Minibinder design against a Rhizobiaceae response regulator

The target is a Rhizobiaceae response regulator with CheY-like receiver, AAA-type ATPase and DNA-binding domains, of which the sequence shown may cover just one.

Target sequence: MLTNVTRRRLATEAMNQRVMIVEDEFLIALDVAETIEAMGLKVAGFANARKHALALAAYADIALVDVNLSDGRTGPEIGRELAEQYGITVVFMTGNPDDVEAGVKGSLGVLTKPVMPDVVEKTIDYAVANRLGGMAIVPRELKVFPQNH

Starting minibinder: MTRRERIERIVRRFQRPSRNFARERRDFGVQRLRVEELPNGRVRLKVLDRDGNVLAVYVLTAEQLERIAR

The two are predicted to dock like this:
Amino acid sequence: MLTNVTRRRLATEAMNQRVMIVEDEFLIALDVAETIEAMGLKVAGFANARKHALALAAYADIALVDVNLSDGRTGPEIGRELAEQYGITVVFMTGNPDDVEAGVKGSLGVLTKPVMPDVVEKTIDYAVANRLGGMAIVPRELKVFPQNH
Amino acid sequence: MTRRERIERIVRRFQRPSRNFARERRDFGVQRLRVEELPNGRVRLKVLDRDGNVLAVYVLTAEQLERIAR
């Protein structure tokens, strides 16, 4: 039987996780944020360009990153930078999953848009478990990248 | 619905208070939304942190405002 102190610490850490949303369509970003808050987690903030995402990086643990932003296909580079430089757990969102198969190292995986609220929830649960060493089912909708290490 | 009412609806959705209030006191700042009306019915939405730094900028057309606000 797990100790009550250990369970309280893990639950507290899970509820302290902060999710950044890198998305150029405001209503999509807002809908995702509302799902995250309904889970009891925190939204670190919204960004739609590299400079803005990096400004939030110190305040985020997880990032949902659109592959194609209004200034081009810059999401993969932003995601790689967040993961490698800040230790952020990155999940991509894309209208075309084939666009990311070739090399988004350091990310947890890719979701195909449109992403339904229940899929956001399952994916964030998995990302939290991945960060904290917990147990969670890998969502069927999440295309997981082969691990390099 | 008028354009102003559509803008106010978006702001309310964005700025709803967090239900996890107990953990927010000394954490990162809560984002604010600043709305600037632009020519030709467009709107610029600036998402700011607690210190006023810009974290995102969105530009919406009148058509997008109509569809987003429902």

All structures and outcomes here are computed, so every verdict reflects a predicted interface and not a measured affinity.

Step 1. A56Q gives a predicted loss against the starting design, which is the first baseline. The substitution replaces a methyl group on the binder's third strand with a longer side chain that can form hydrogen bonds. Neither sequence is placed reliably on the target, so no contacts explain the result, and the baseline stays.

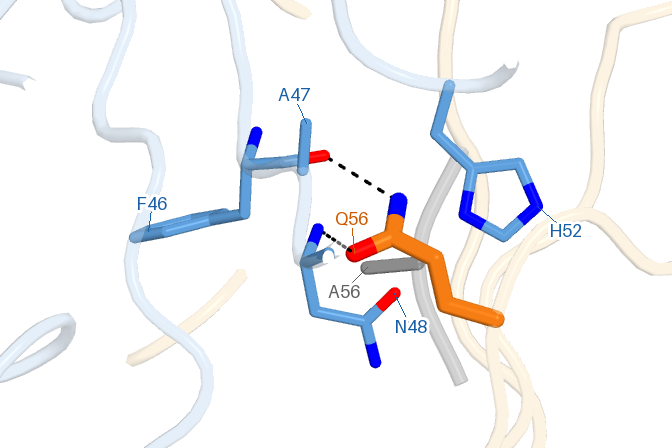
A56Q is shown near target Phe46, Ala47, Asn48 and His52, with the old side chain in gray, the new one in orange and target residues in blue. These views use one predicted model apiece and draw its polar contacts as dashes; the discussion ignores those that don't recur across predictions.

Step 2. F28Y+Q31E+A56Q+V57T underperforms in silico. The binder gains a hydroxyl in a loop, a negative charge on its first strand and two polar side chains on its third. Its position on the target remains uncertain, and the loss cannot be assigned to any one substitution.

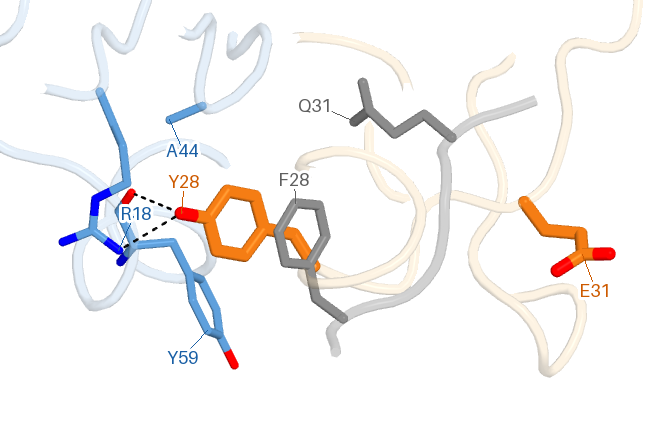
F28Y and Q31E are shown with target Arg18, Ala44 and Tyr59, the old binder laid onto the new pose.

Step 3. F14E is expected to make a weaker binder. An aromatic ring on the binder's first helix gives way to a carboxylate, which is costly to bury. That may matter here, but without a dependable pose for either design it is only a guess. Binder Phe14 stays.

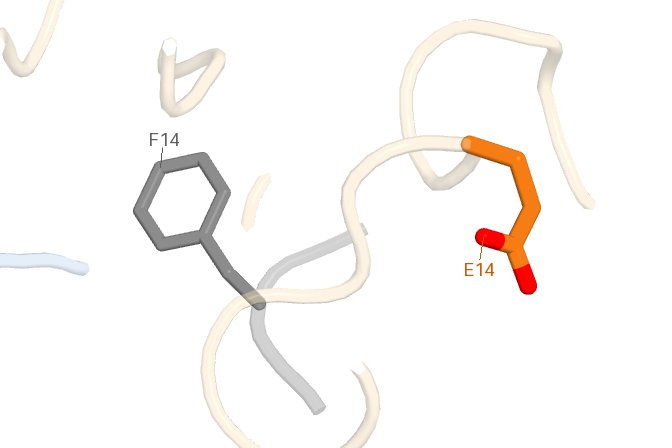
F14E is shown with the old binder laid onto the new pose and no target residue close enough to draw.

Step 4. Y58H leaves the prediction essentially unchanged and is not adopted. Histidine puts a smaller, more polar ring on the binder's third strand. Since neither version docks convincingly, the tie says little about what this position needs in a formed interface.

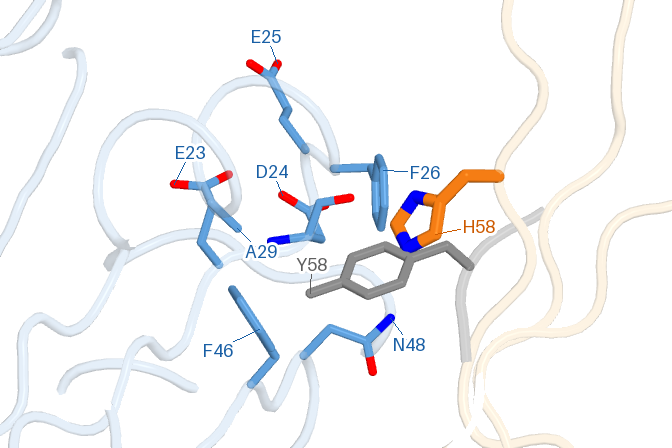
Y58H is shown among target Glu23, Asp24, Glu25, Phe26, Ala29, Phe46 and Asn48.

Step 5. N20Y+Q31M+L33D+V57H is predicted to diminish binding. One binder loop and the first strand receive less polar residues at 20 and 31, while hydrophobic strand residues at 33 and 57 turn charged or polar. Aspartate is generally unfavorable in a strand, but no trustworthy complex exists to point to a cause. The set is dropped.

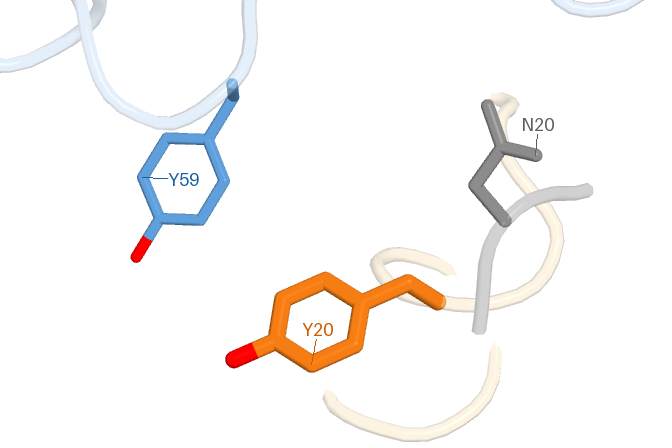
N20Y is shown with target Tyr59, the old binder laid onto the new pose.

Step 6. R23E+D27E+L55S+Y58H also brings a predicted loss. It reverses one loop charge on the binder, lengthens an acidic loop residue and makes the third strand more polar. Y58H alone is neutral, which casts suspicion on the other substitutions or on the combination, though the pose is too uncertain to say more.

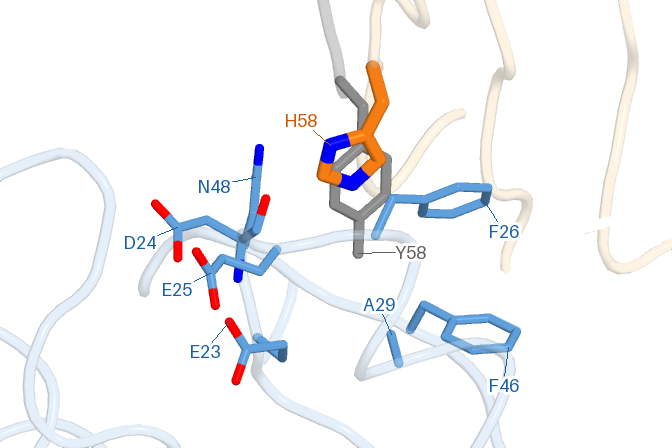
Y58H is shown with target Glu23, Asp24, Glu25, Phe26, Ala29, Phe46 and Asn48.

Step 7. With F14I+V54N+L55Y+I68L, the design underperforms in silico. The binder loses a ring from its first helix, gains an amide and a ring at the start of its third strand, and swaps isomers near its C-terminus. Again there are no reliable contacts to interpret, and the starting design remains the baseline.

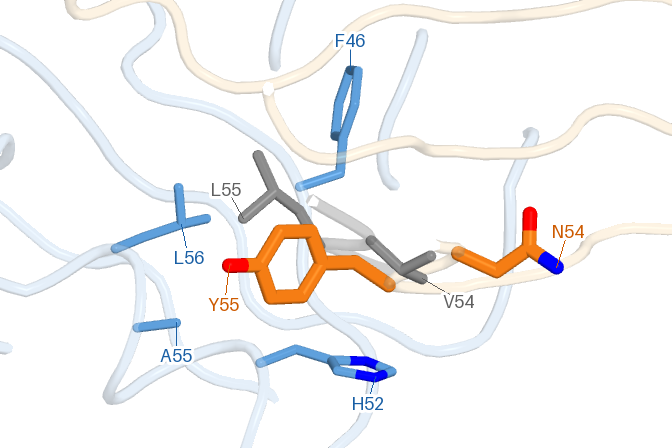
L55Y and V54N are shown near target Phe46, His52, Ala55 and Leu56.

Step 8. I10L yields a predicted gain and becomes the baseline. The binder now takes up a credible position on the target, with Leu10 of its first helix lying against the ring of target Phe26. Leucine is the same size as isoleucine but branches farther from the backbone and is more comfortable in a helix. Either property could help it fit this hydrophobic spot, although there is no reliable earlier pose for comparison.

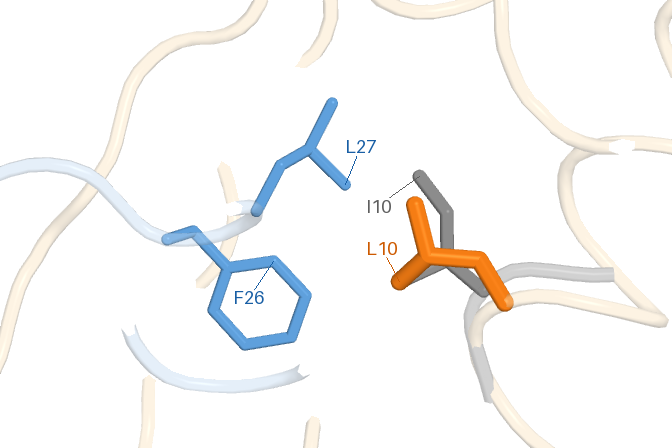
I10L is shown beside target Phe26 and Leu27.

Step 9. F28L makes no appreciable difference in silico. In the baseline, the binder's loop residue Phe28 rests against target Arg18 and Tyr59, whereas the leucine only grazes target Val43. Giving up the ring's contacts at little cost suggests that they are not essential at this stage. The baseline keeps Phe28.

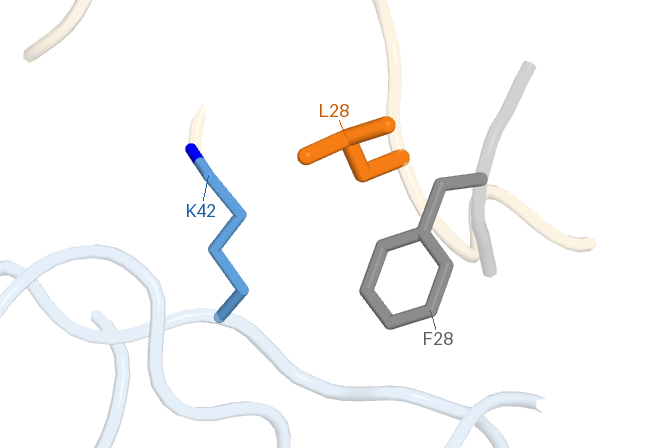
F28L is shown with target Lys42, the old binder laid onto the new pose.

Step 10. The modelled interface improves with P17V, which is carried forward. Binder Pro17, at the end of the first helix, has no consistent partner on the target, while Val17 sits against Ala33 and Glu34 of a target helix. A small hydrophobic side chain suits an alanine methyl and the carbon stem of a glutamate, and replacing proline also restores a backbone NH. These benefits apparently outweigh a new, potentially repulsive approach of binder Arg25 to target Arg18.

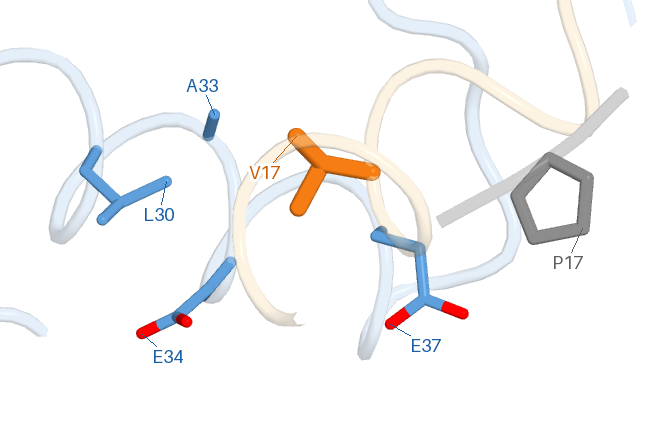
P17V is shown with target Leu30, Ala33, Glu34 and Glu37.

Step 11. R13Q+E24Y+A56P+I68L causes a large predicted loss. In the baseline, binder Arg13 lies against target Leu30 and forms salt bridges with target Asp31 and Glu34, and binder Glu24 pairs with target Lys42. Binder Ala56 touches target Ala47, and binder Ile68 touches target Leu27. The variant no longer docks reliably at all. Removing those charge pairs and putting proline in a strand are both plausible causes, but their effects cannot be separated. The set is discarded.

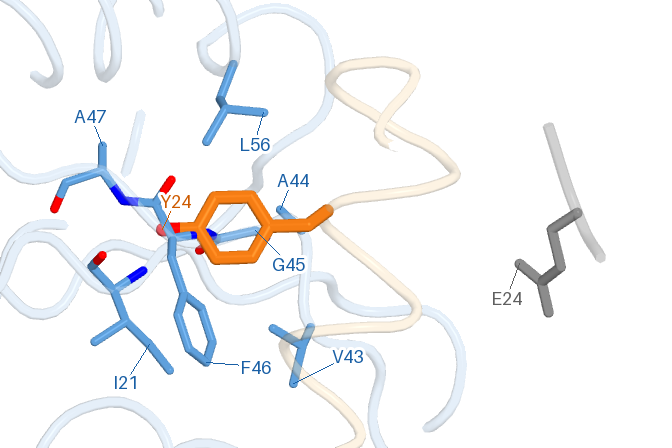
E24Y is shown with target Ile21, Val43, Ala44, Gly45, Phe46, Ala47 and Leu56, the variant laid onto the earlier design's pose.

Step 12. A56Q outperforms the baseline in silico and is adopted. Where binder Ala56 reaches only target Ala47, Gln56 hydrogen-bonds to the backbone of target Phe46 and lies against target Asn48 and His52. Elsewhere, binder Val17 picks up target Leu30 and the approach between binder Arg25 and target Arg18 disappears. The cost is the loss of hydrogen bonds from the backbone of binder Val54 to target His52 and from binder Tyr58 to the backbone of target Glu23. The same substitution is a predicted loss in step 1, so the amide probably pays off only once the rest of the binder holds it beside its partners.

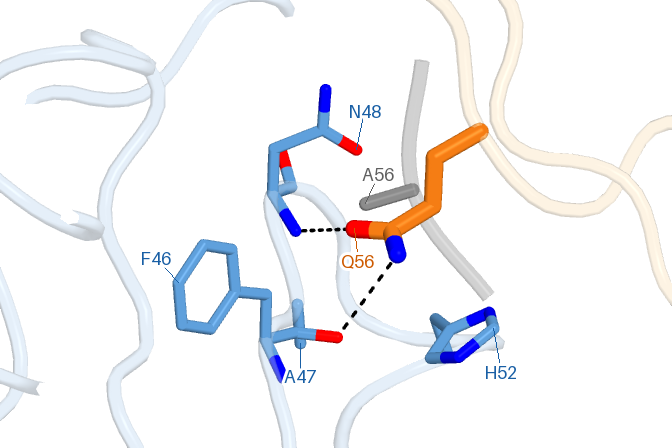
A56Q is shown with target Phe46, Ala47, Asn48 and His52.

Step 13. The modelled interface deteriorates sharply with L33F. Leu33, on the binder's first strand, touches target Phe26, but Phe33 keeps no regular contact with the target. A new contact between binder Leu10 and target Leu27 does not compensate. The larger, rigid ring probably cannot fit the space that leucine occupies, so Leu33 stays.

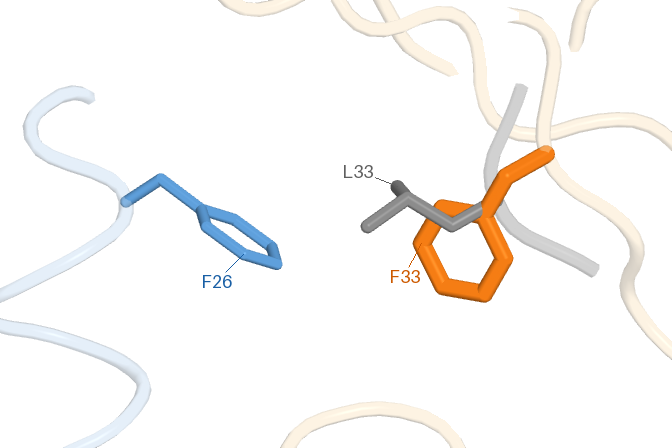
L33F is shown with target Phe26.

Step 14. F28I+L45M+V57M+Q64Y is expected to be a much weaker binder and is dropped. Binder residue 28 moves from target Leu56 to Tyr59, and Met45 on the binder's second strand keeps leucine's contact with target Phe26. Gln64, on the binder's second helix, only brushes target Glu25 and Leu27, whereas Tyr64 lies against that leucine and hydrogen-bonds to its backbone. However, the backbone hydrogen bond from binder Val57 to target Asn48 is gone with methionine. Binder Val17 also loses target Leu30, and binder Phe21 loses target Phe46. These scattered losses suggest a poorer overall fit, with no single substitution identifiable as the cause.

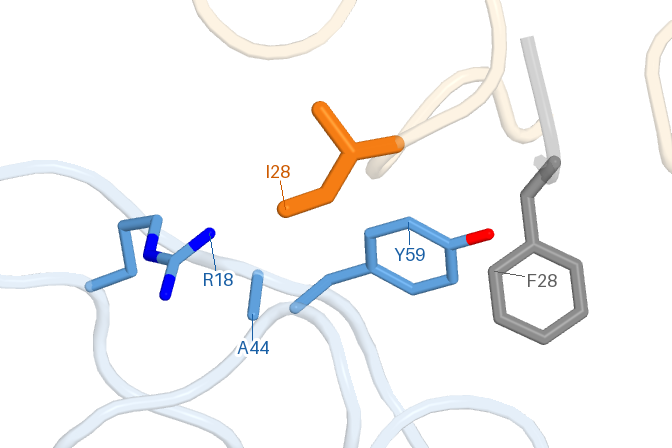
F28I is shown with target Arg18, Ala44 and Tyr59, the old binder laid onto the new pose.

Step 15. Y58L is predicted to diminish binding greatly. Binder Tyr58 spans target Asp24, Phe26 and Asn48, and leucine retains only Phe26. The neighboring binder Val57 loses its backbone hydrogen bond to target Asn48, while binder Val17 and Phe21 part from target Leu30 and Phe46, respectively. New interactions of binder Arg13 with target Glu34 and binder Gln56 with target Asn48 do not make up for this. A flat ring seems necessary to fill the site and seat the strand, a reading compatible with the tie for histidine in step 4, weak as that evidence is. Tyr58 stays.

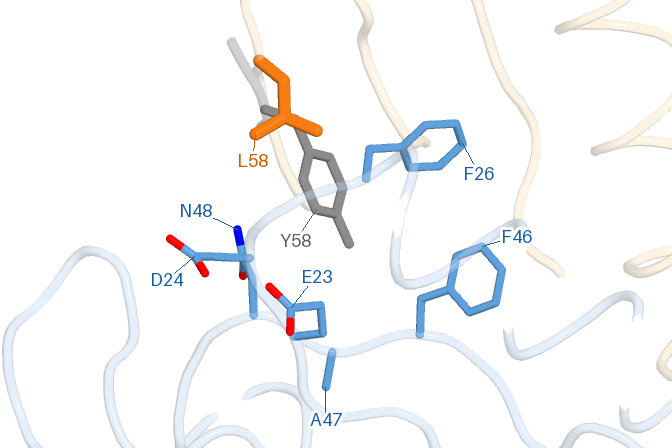
Y58L is shown with target Glu23, Asp24, Phe26, Phe46, Ala47 and Asn48.

Step 16. A22P+L45A+V47F+Y58F is predicted to boost binding and becomes the baseline. Binder Ala22 and Val47 have no lasting target contacts, but Pro22 meets target Leu56 and Tyr59 from its loop, and Phe47 reaches target Phe26 and Phe46 from the second strand. Binder Ala45 still touches target Phe26 and, being smaller, may leave room for the new ring. Binder Phe58 keeps the tyrosine's partners and adds target Phe46. Elsewhere, binder Leu10 gains target Leu30, binder Arg19 forms a salt bridge with target Glu37, and binder Asn20 meets target Lys42. Binder Val17 loses target Leu30, and binder Arg25 loses target Tyr59. Fuller enclosure of the target's phenylalanines is a likely explanation, but the credit belongs to the set as a whole.

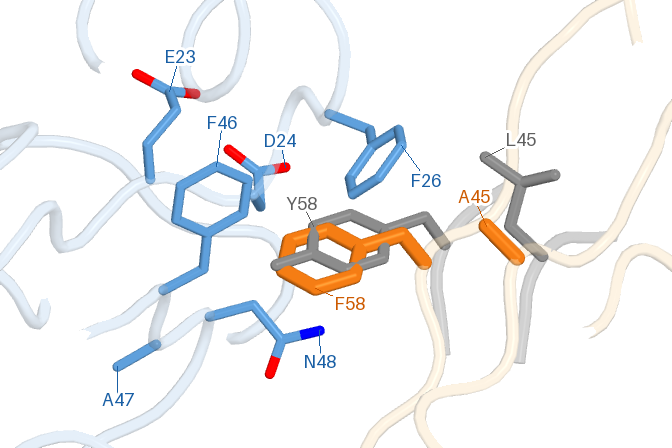
Y58F and L45A are shown with target Glu23, Asp24, Phe26, Phe46, Ala47 and Asn48.

Step 17. With N20S, predicted binding holds about level. Like the asparagine, Ser20 in the binder's loop touches target Lys42, and it adds a hydrogen bond to the backbone of target Val43. Meanwhile binder Leu10, Val17 and Phe28 lose contact with target Leu30, Glu37 and Ala55, respectively. The new bond and the lost packing may roughly cancel, and the substitution is not kept.

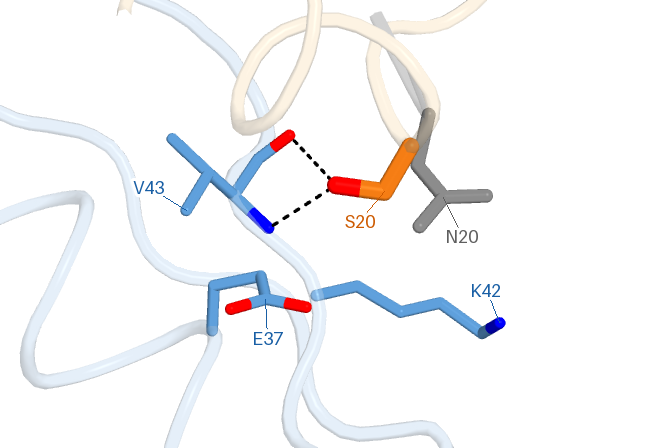
N20S is shown with target Glu37, Lys42 and Val43.

The best design overall comes from step 16 and carries I10L+P17V+A22P+L45A+V47F+A56Q+Y58F. It far outperforms the start in silico, and its interface is predicted with confidence.

Final minibinder: MTRRERIERLVRRFQRVSRNFPRERRDFGVQRLRVEELPNGRVRAKFLDRDGNVLQVFVLTAEQLERIAR

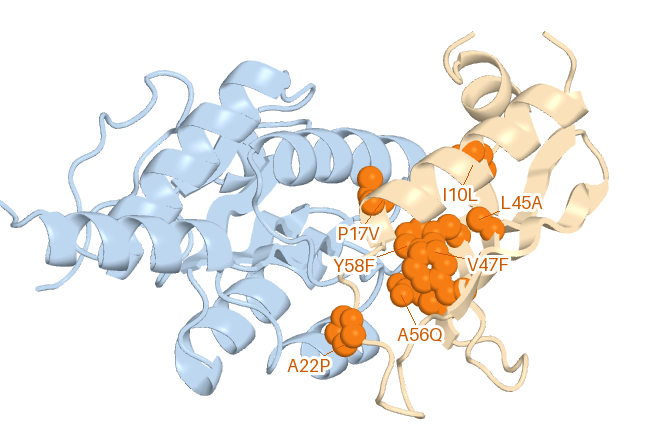
The final complex is shown with the target in pale blue, the binder in pale orange and side chains that differ from the start as orange spheres.

The predictions favor a binder that surrounds target Phe26 and Phe46 with well-fitted hydrophobic side chains. Binder Phe14, Phe47 and Phe58 touch both rings. Binder Leu10, Leu33, Ala45 and Leu60 add to the enclosure of target Phe26, and binder Phe21 covers the target stretch from Val43 to Phe46. Shape matters as well as hydrophobicity: leucine is preferred to isoleucine at binder position 10 and to phenylalanine at 33, while 58 does best with an aromatic ring and appears not to need a hydroxyl.

Around this core, the models favor valine over proline at binder position 17, against target Ala33, Glu34 and Glu37. Binder Arg13 and Arg19 complement the acidic side of that target helix, though neither is tested alone. Once the binder is seated, glutamine at 56 supplies hydrogen bonds to the target backbone at Phe46 and Asn48, next to the backbone bond from binder Val57 to target Asn48. Binder Pro22 and Phe28 cover target Leu56 and Tyr59, and positions 20 and 28 each tolerate a smaller residue when tested singly.

The predictions argue most clearly against a bulky ring at binder position 33 or leucine at 58, and more tentatively against an acid at 14. They also disfavor combinations that strip the binder's salt bridges while putting proline in its third strand, or that gain a peripheral hydrogen bond while loosening that strand's hold on target Asn48.